# Fitting a helical minibinder to Nuclease YhcG

This site on Nuclease YhcG mixes two kinds of chemistry. Its helices expose greasy and aromatic side chains, bordered by arginines, lysines and polar amides. A binder has to cover the greasy surface without stripping water from polar groups and leaving them unpartnered.

The target sequence: MNPEENLYSQIADLLSRARLATTHAVNQTMVYTYYEIGRTILEDELNGDQRAEYGKQVLKNLSARLVKEFGKGFSVDNLERMKKFYSLYSPNSL

The starting binder, with 65 residues and three helices: SKKEEDAKDFIILFIDMLENMIERTDDPKEIKKLEKILKALKEALKSGGDDLAKAFLIIMKVLFS

Each mutant was made from the best design so far. All structures and binding effects were computed, not measured, and may be mistaken.

## The first helix and its surroundings

The first mutant was I12E+M17R+R24W+E30H. The binder's I12 had rested on target R81, M17 on target M30, V31 and Y34, R24 on target R19 and F70, and E30 on target T23. This variant was predicted to be a far weaker binder than the start, and no reliable bound structure emerged. Burying arginine in M17's greasy surroundings was one plausible cause.

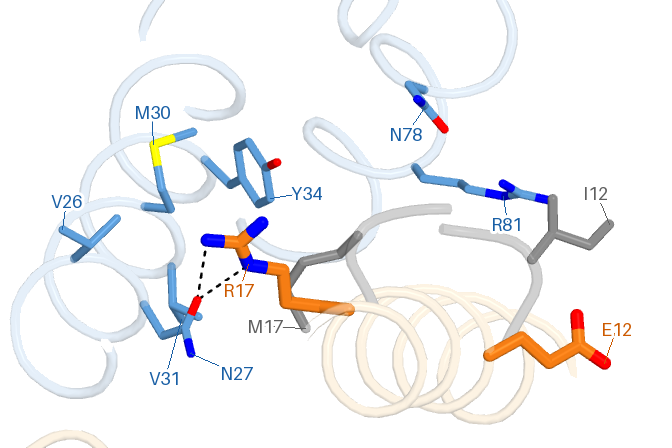
M17R and I12E near target M30, V31, Y34 and R81, with old side chains gray, new ones orange and target residues blue. Here and below, any dashes link polar atoms that lie close in one sampled model; a bond that most other predictions lack is treated as absent in the text.

E5Y+I12Q+D16S+M17F changed I12 and M17 again, along with D16, which hydrogen-bonded to target N78, and E5, which had no steady partner. Relative to the start, it was expected to bind far worse. Its placement was uncertain, but serine may have fallen short of N78, or a rigid ring may have fitted poorly where methionine could bend.

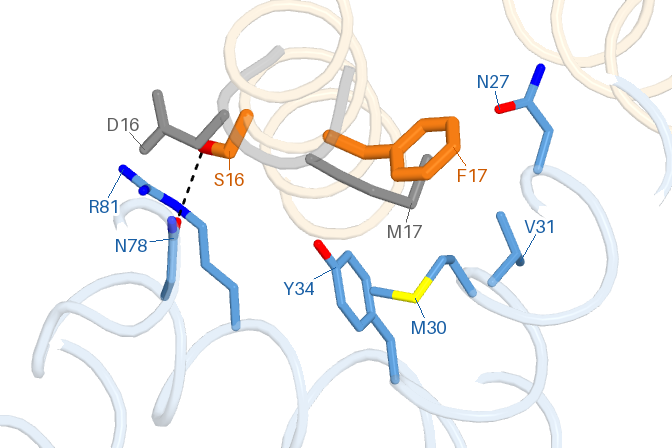
M17F and D16S near target M30, V31, Y34 and N78.

E5Y+M21F repeated the tyrosine and replaced a methionine lying against target V26, N27 and M30. The pair made the binder less sticky in the prediction, with no clear docking position. Crowding by the phenylalanine was possible, though neither mutation was tried alone.

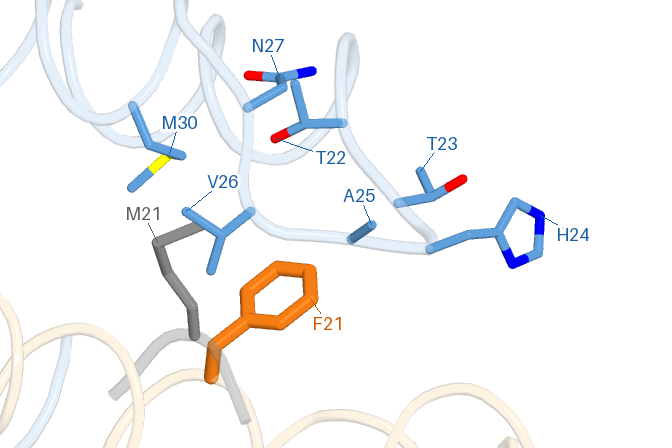
M21F beside target V26, N27 and M30.

D27Q altered a binder loop residue with no lasting target contact. The variant's predicted binding was about the same as the start's. Glutamine found no partner either, and the binder's M17 and M21 lost touch with target V31 and N27, respectively, at no apparent cost. The mutation was set aside.

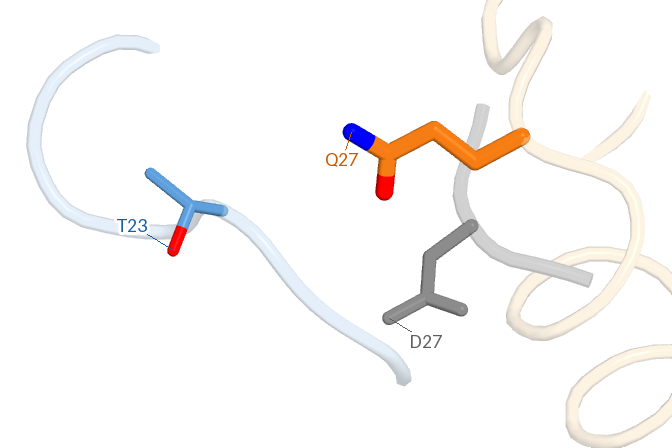
D27Q near target T23.

## Around target V31 and the aromatic patch

L63I reshaped a third-helix residue that leaned on target V31. Relative to the start, it was expected to bind about equally well, and it was not kept. Isoleucine reached target F85 as well as V31, and binder N20 gained a hydrogen bond to target R19, so extra contacts did not guarantee a predicted gain.

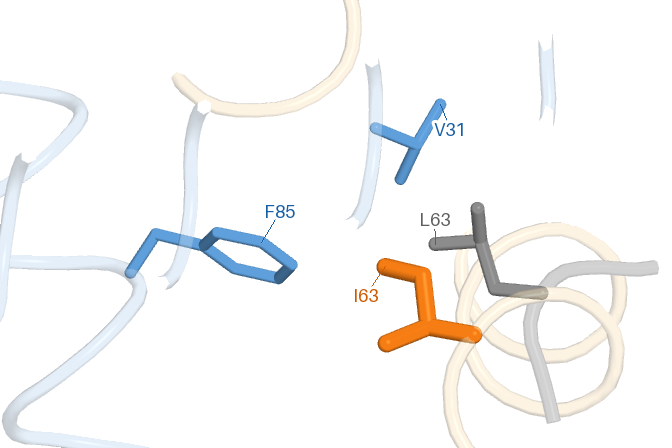
L63I with target V31 and F85.

F10W enlarged a binder ring nestled among target F85, L88 and Y89. It left the binder less sticky in the model, without a dependable bound arrangement. Tryptophan is also aromatic and largely nonpolar, so its bulk was the likelier problem.

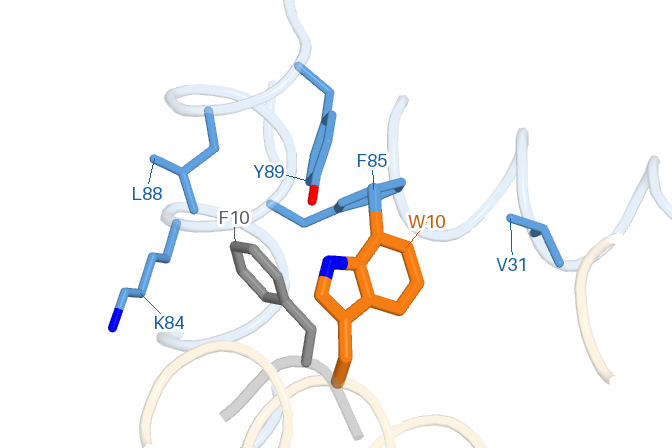
F10W among target F85, L88 and Y89.

E5V+D6S+N20K+F56L changed the unpartnered E5 and three contacting residues: D6 formed a salt bridge with target K84, N20 hydrogen-bonded to the target's K72 backbone, and F56 lay against target Y89. The variant was predicted to be a far weaker binder than the start and could not be placed reliably. Removing an acid and adding a lysine may have suited this positively charged border poorly.

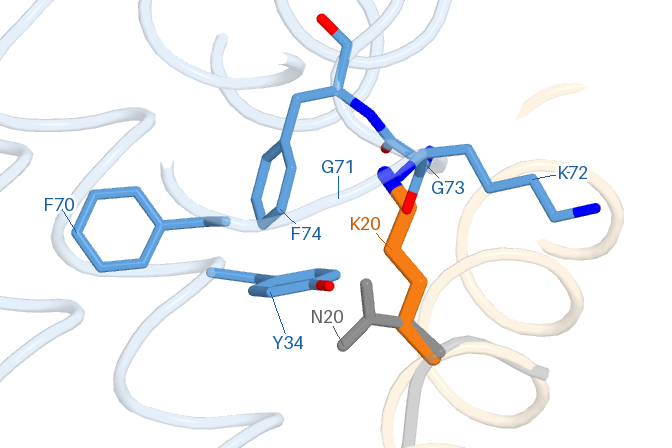
N20K, laid onto the earlier design's pose, near target F70, K72 and F74.

F10H+E30H put histidines where the binder had met the target's F85, L88 and Y89 patch and its T23. Relative to the start, computed binding was far worse. No trustworthy complex resulted, but a polar ring at position 10 would plausibly be a poor cover for those greasy side chains.

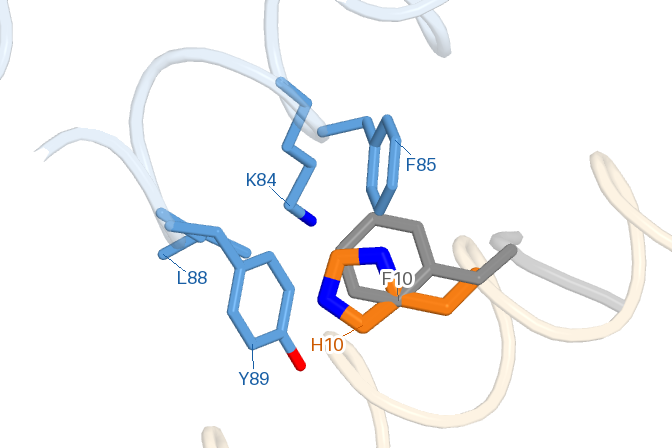
F10H among target K84, F85, L88 and Y89.

L18V+F64L shrank two nonpolar residues, in the binder's first and third helices, neither in steady contact with the target. The pair made the binder far stickier in the prediction, and this became the best design so far. V18 still had no partner, while L64 settled against target Q28 and V31. Binder N20 also bonded to target R19, as it had without benefit in L63I. The smaller side chains may have let the third helix seat better, though their contributions could not be separated.

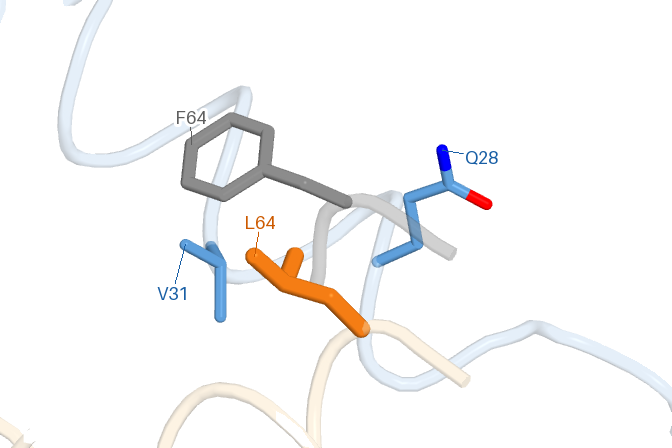
F64L beside target Q28 and V31, with the old binder laid onto the new pose.

## The central groove and polar rim

With those two mutations carried forward came D6W+D9Y+L13E+E30H. The binder's D6 had paired with target K84, and D9 with both R81 and K84. L13 had sat among target Y34, N78, R81 and M82, while E30 grazed target T23. The variant was modelled as a far weaker binder than the best design so far, with no settled position. Losing salt bridges and burying a charge could both have contributed.

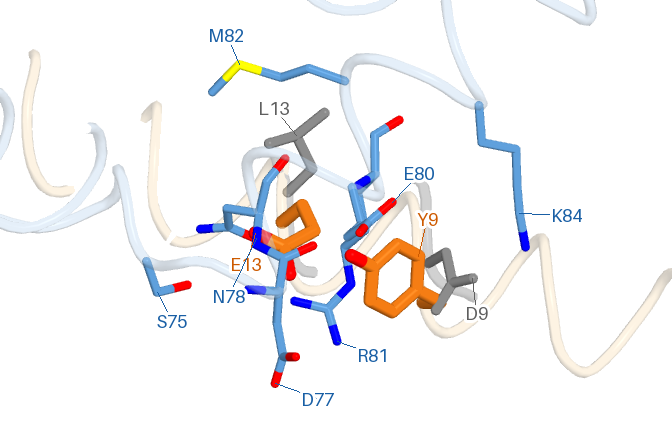
L13E and D9Y, laid onto the earlier design's pose, near target N78, R81, M82 and K84.

E30N changed only the second-helix glutamate that brushed target T23. Relative to the best design so far, it was expected to bind better, and it was kept. The asparagine rested on T23 and hydrogen-bonded to target N27, suggesting that a short, neutral amide suited this uncharged polar spot.

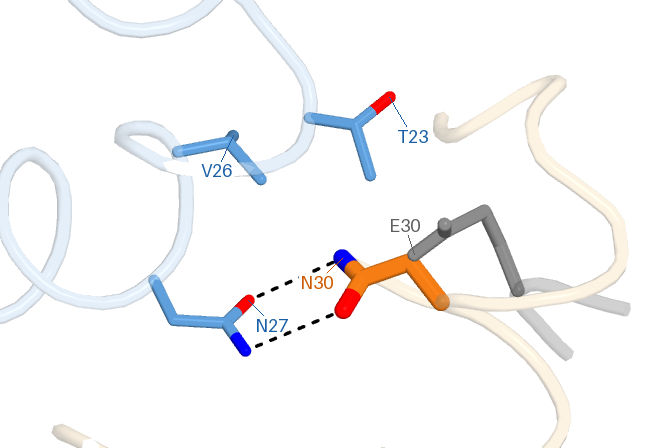
E30N with target T23, V26 and N27.

F10M+N20M+L57E+S65Q followed. Binder F10 had contacted target K84, F85, L88 and Y89, and N20 had bonded to the target backbone at F70 and K72. L57 had only skimmed target Y89, and the terminal S65 had no steady partner. Together the mutations raised predicted stickiness, and all four were carried forward.

M10 lay against target R81, K84, F85 and L88, and M20 met target F74. E57 hydrogen-bonded to target Y89, Q65 grazed target Q28, and binder M60 traded target V31 for F85 and Y89. Flexible methionines and a partner for the tyrosine hydroxyl may have helped, but no single mutation could claim the gain.

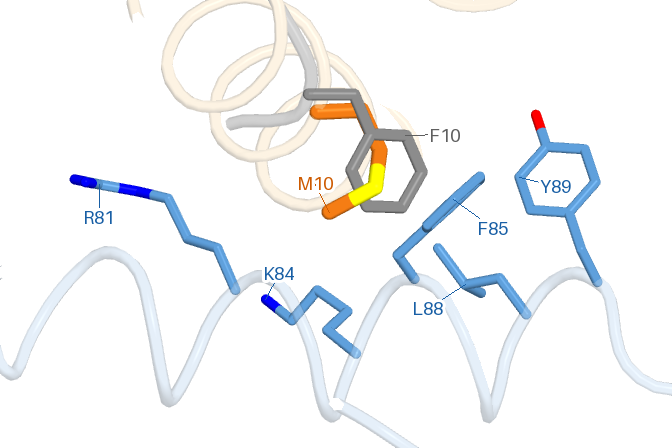
F10M among target R81, K84, F85, L88 and Y89.

## Along the positively charged border

In D6F+M10I+I12V+R24E, the outgoing D6 had paired with target K84, M10 had spanned target R81, K84, F85 and L88, and I12 had touched R81. R24 had bonded to the target's F70 backbone, close to the like charge of target R19. The variant was predicted to be a far weaker binder than the best design so far.

E24 gained a salt bridge to R19 but lost the backbone bond. V12 still touched R81, F6 could not pair with K84's charge, and I10 reached only F85 and L88. Binder M60 also left target F85 and Y89. These losses apparently outweighed the new charge pair.

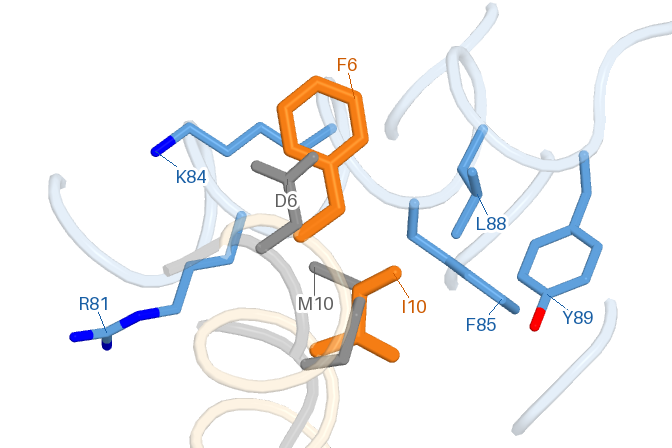
M10I and D6F near target R81, K84, F85 and L88.

L13Q replaced just the binder leucine enclosed by target Y34, N78, R81 and M82. Relative to the best design so far, it was expected to bind far worse, and no convincing complex appeared. Glutamine is similar in size but polar, so this pocket probably needed a hydrophobic occupant, consistent with the mutant containing L13E.

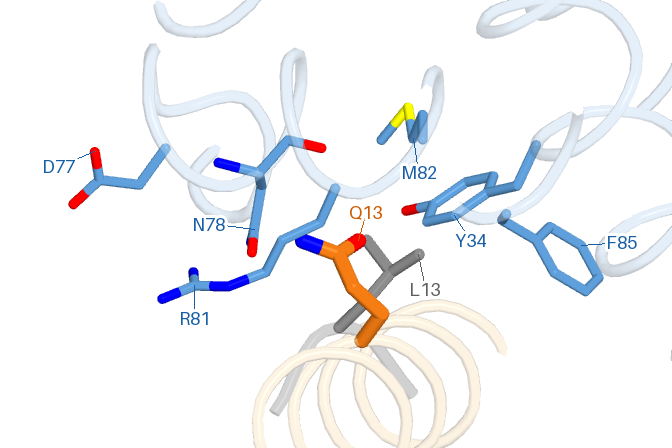
L13Q, laid onto the earlier design's pose, among target Y34, N78, R81 and M82.

D51A removed a charge from a binder loop away from the target. It left predicted stickiness essentially unchanged and was not adopted. Binder E57 gained some contact with target Y89, but the alanine itself stayed out of reach, which likely explained the indifference.

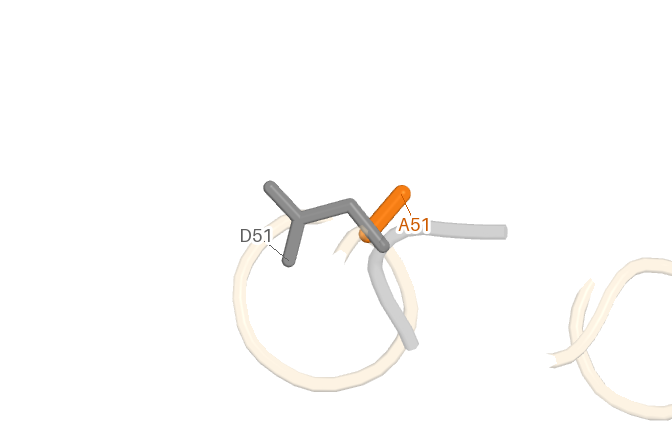
D51A, with no target residue close enough to draw.

D6N neutralized the aspartate that touched target L88 and formed a salt bridge with target K84. The variant's modelled binding was about level with the best design so far, which stayed in place. Asparagine touched both residues and hydrogen-bonded to K84, so a neutral polar partner seemed sufficient.

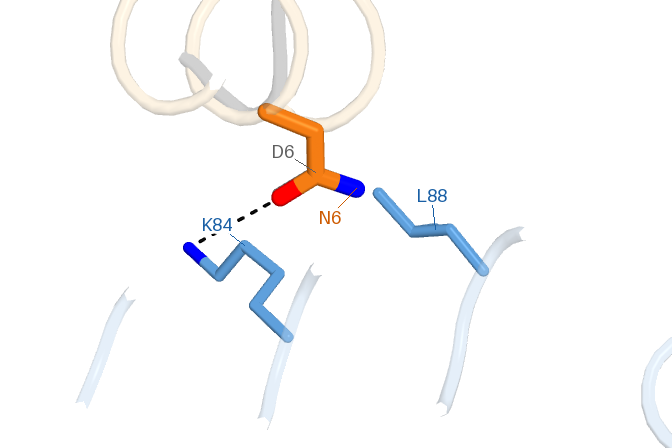
D6N beside target K84 and L88.

M10I+M20D+R24Y+I37L replaced the methionines at target F85 and F74, the arginine bonded to the target's F70 backbone, and a second-helix isoleucine with no steady target contact. Relative to the best design so far, it was predicted to bind worse. I10 touched only F85, D20 bonded to the target's G73 backbone, Y24 leaned on target R19, and L37 remained unpartnered. Binder F14 lost target V31, while N30 and E57 lost their hydrogen bonds. Thinner nonpolar contact and those broken bonds may both have mattered.

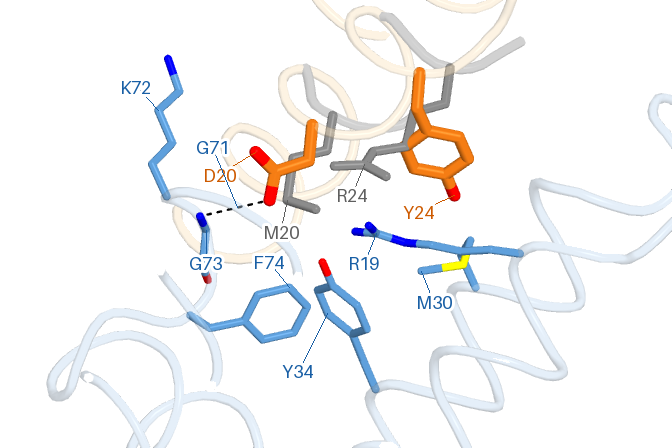
M20D and R24Y near target R19, K72, G73 and F74.

## What the target wants

The best design overall carried F10M+L18V+N20M+E30N+L57E+F64L+S65Q. It was predicted to bind far better than the start, with a confidently modelled interface.

Its sequence: SKKEEDAKDMIILFIDMVEMMIERTDDPKNIKKLEKILKALKEALKSGGDDLAKAFEIIMKVLLQ

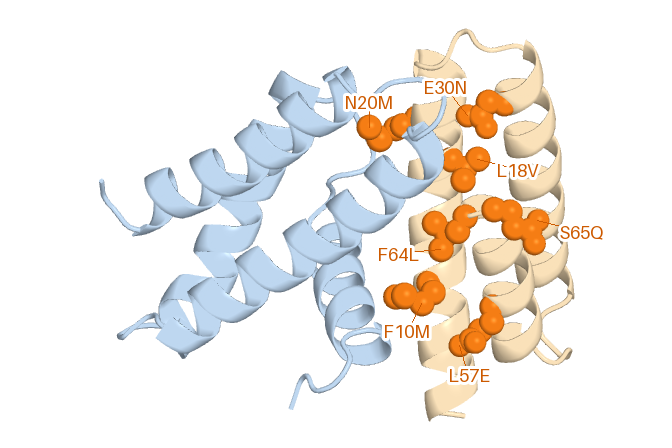
The final complex, with the target pale blue, the binder pale orange and side chains that differ from the start as orange spheres.

The predictions favored a nonpolar stripe along the binder's first helix. Its clearest requirement was a hydrophobic residue like L13 against target Y34 and M82. Flexible methionines filled out the stripe, with position 10 at target F85 and L88, 17 and 21 around target M30, and 20 at target F74. On the third helix, L63 and L64 covered target V31, the latter arriving together with V18, while F56 and M60 met target Y89.

Around that core, the predictions favored polar partners: asparagine at 30 for target N27, and an acid or amide at 6 for target K84. The best design also paired D9 with target R81 and K84, D16 with target N78, and E57 with target Y89, though none was tested alone. The predictions argued against a polar residue at 13 or tryptophan at 10. With less certainty, since they came only in combinations, they also disfavored histidine or isoleucine at 10, arginine at 17, phenylalanine at 17 or 21, and histidine at 30.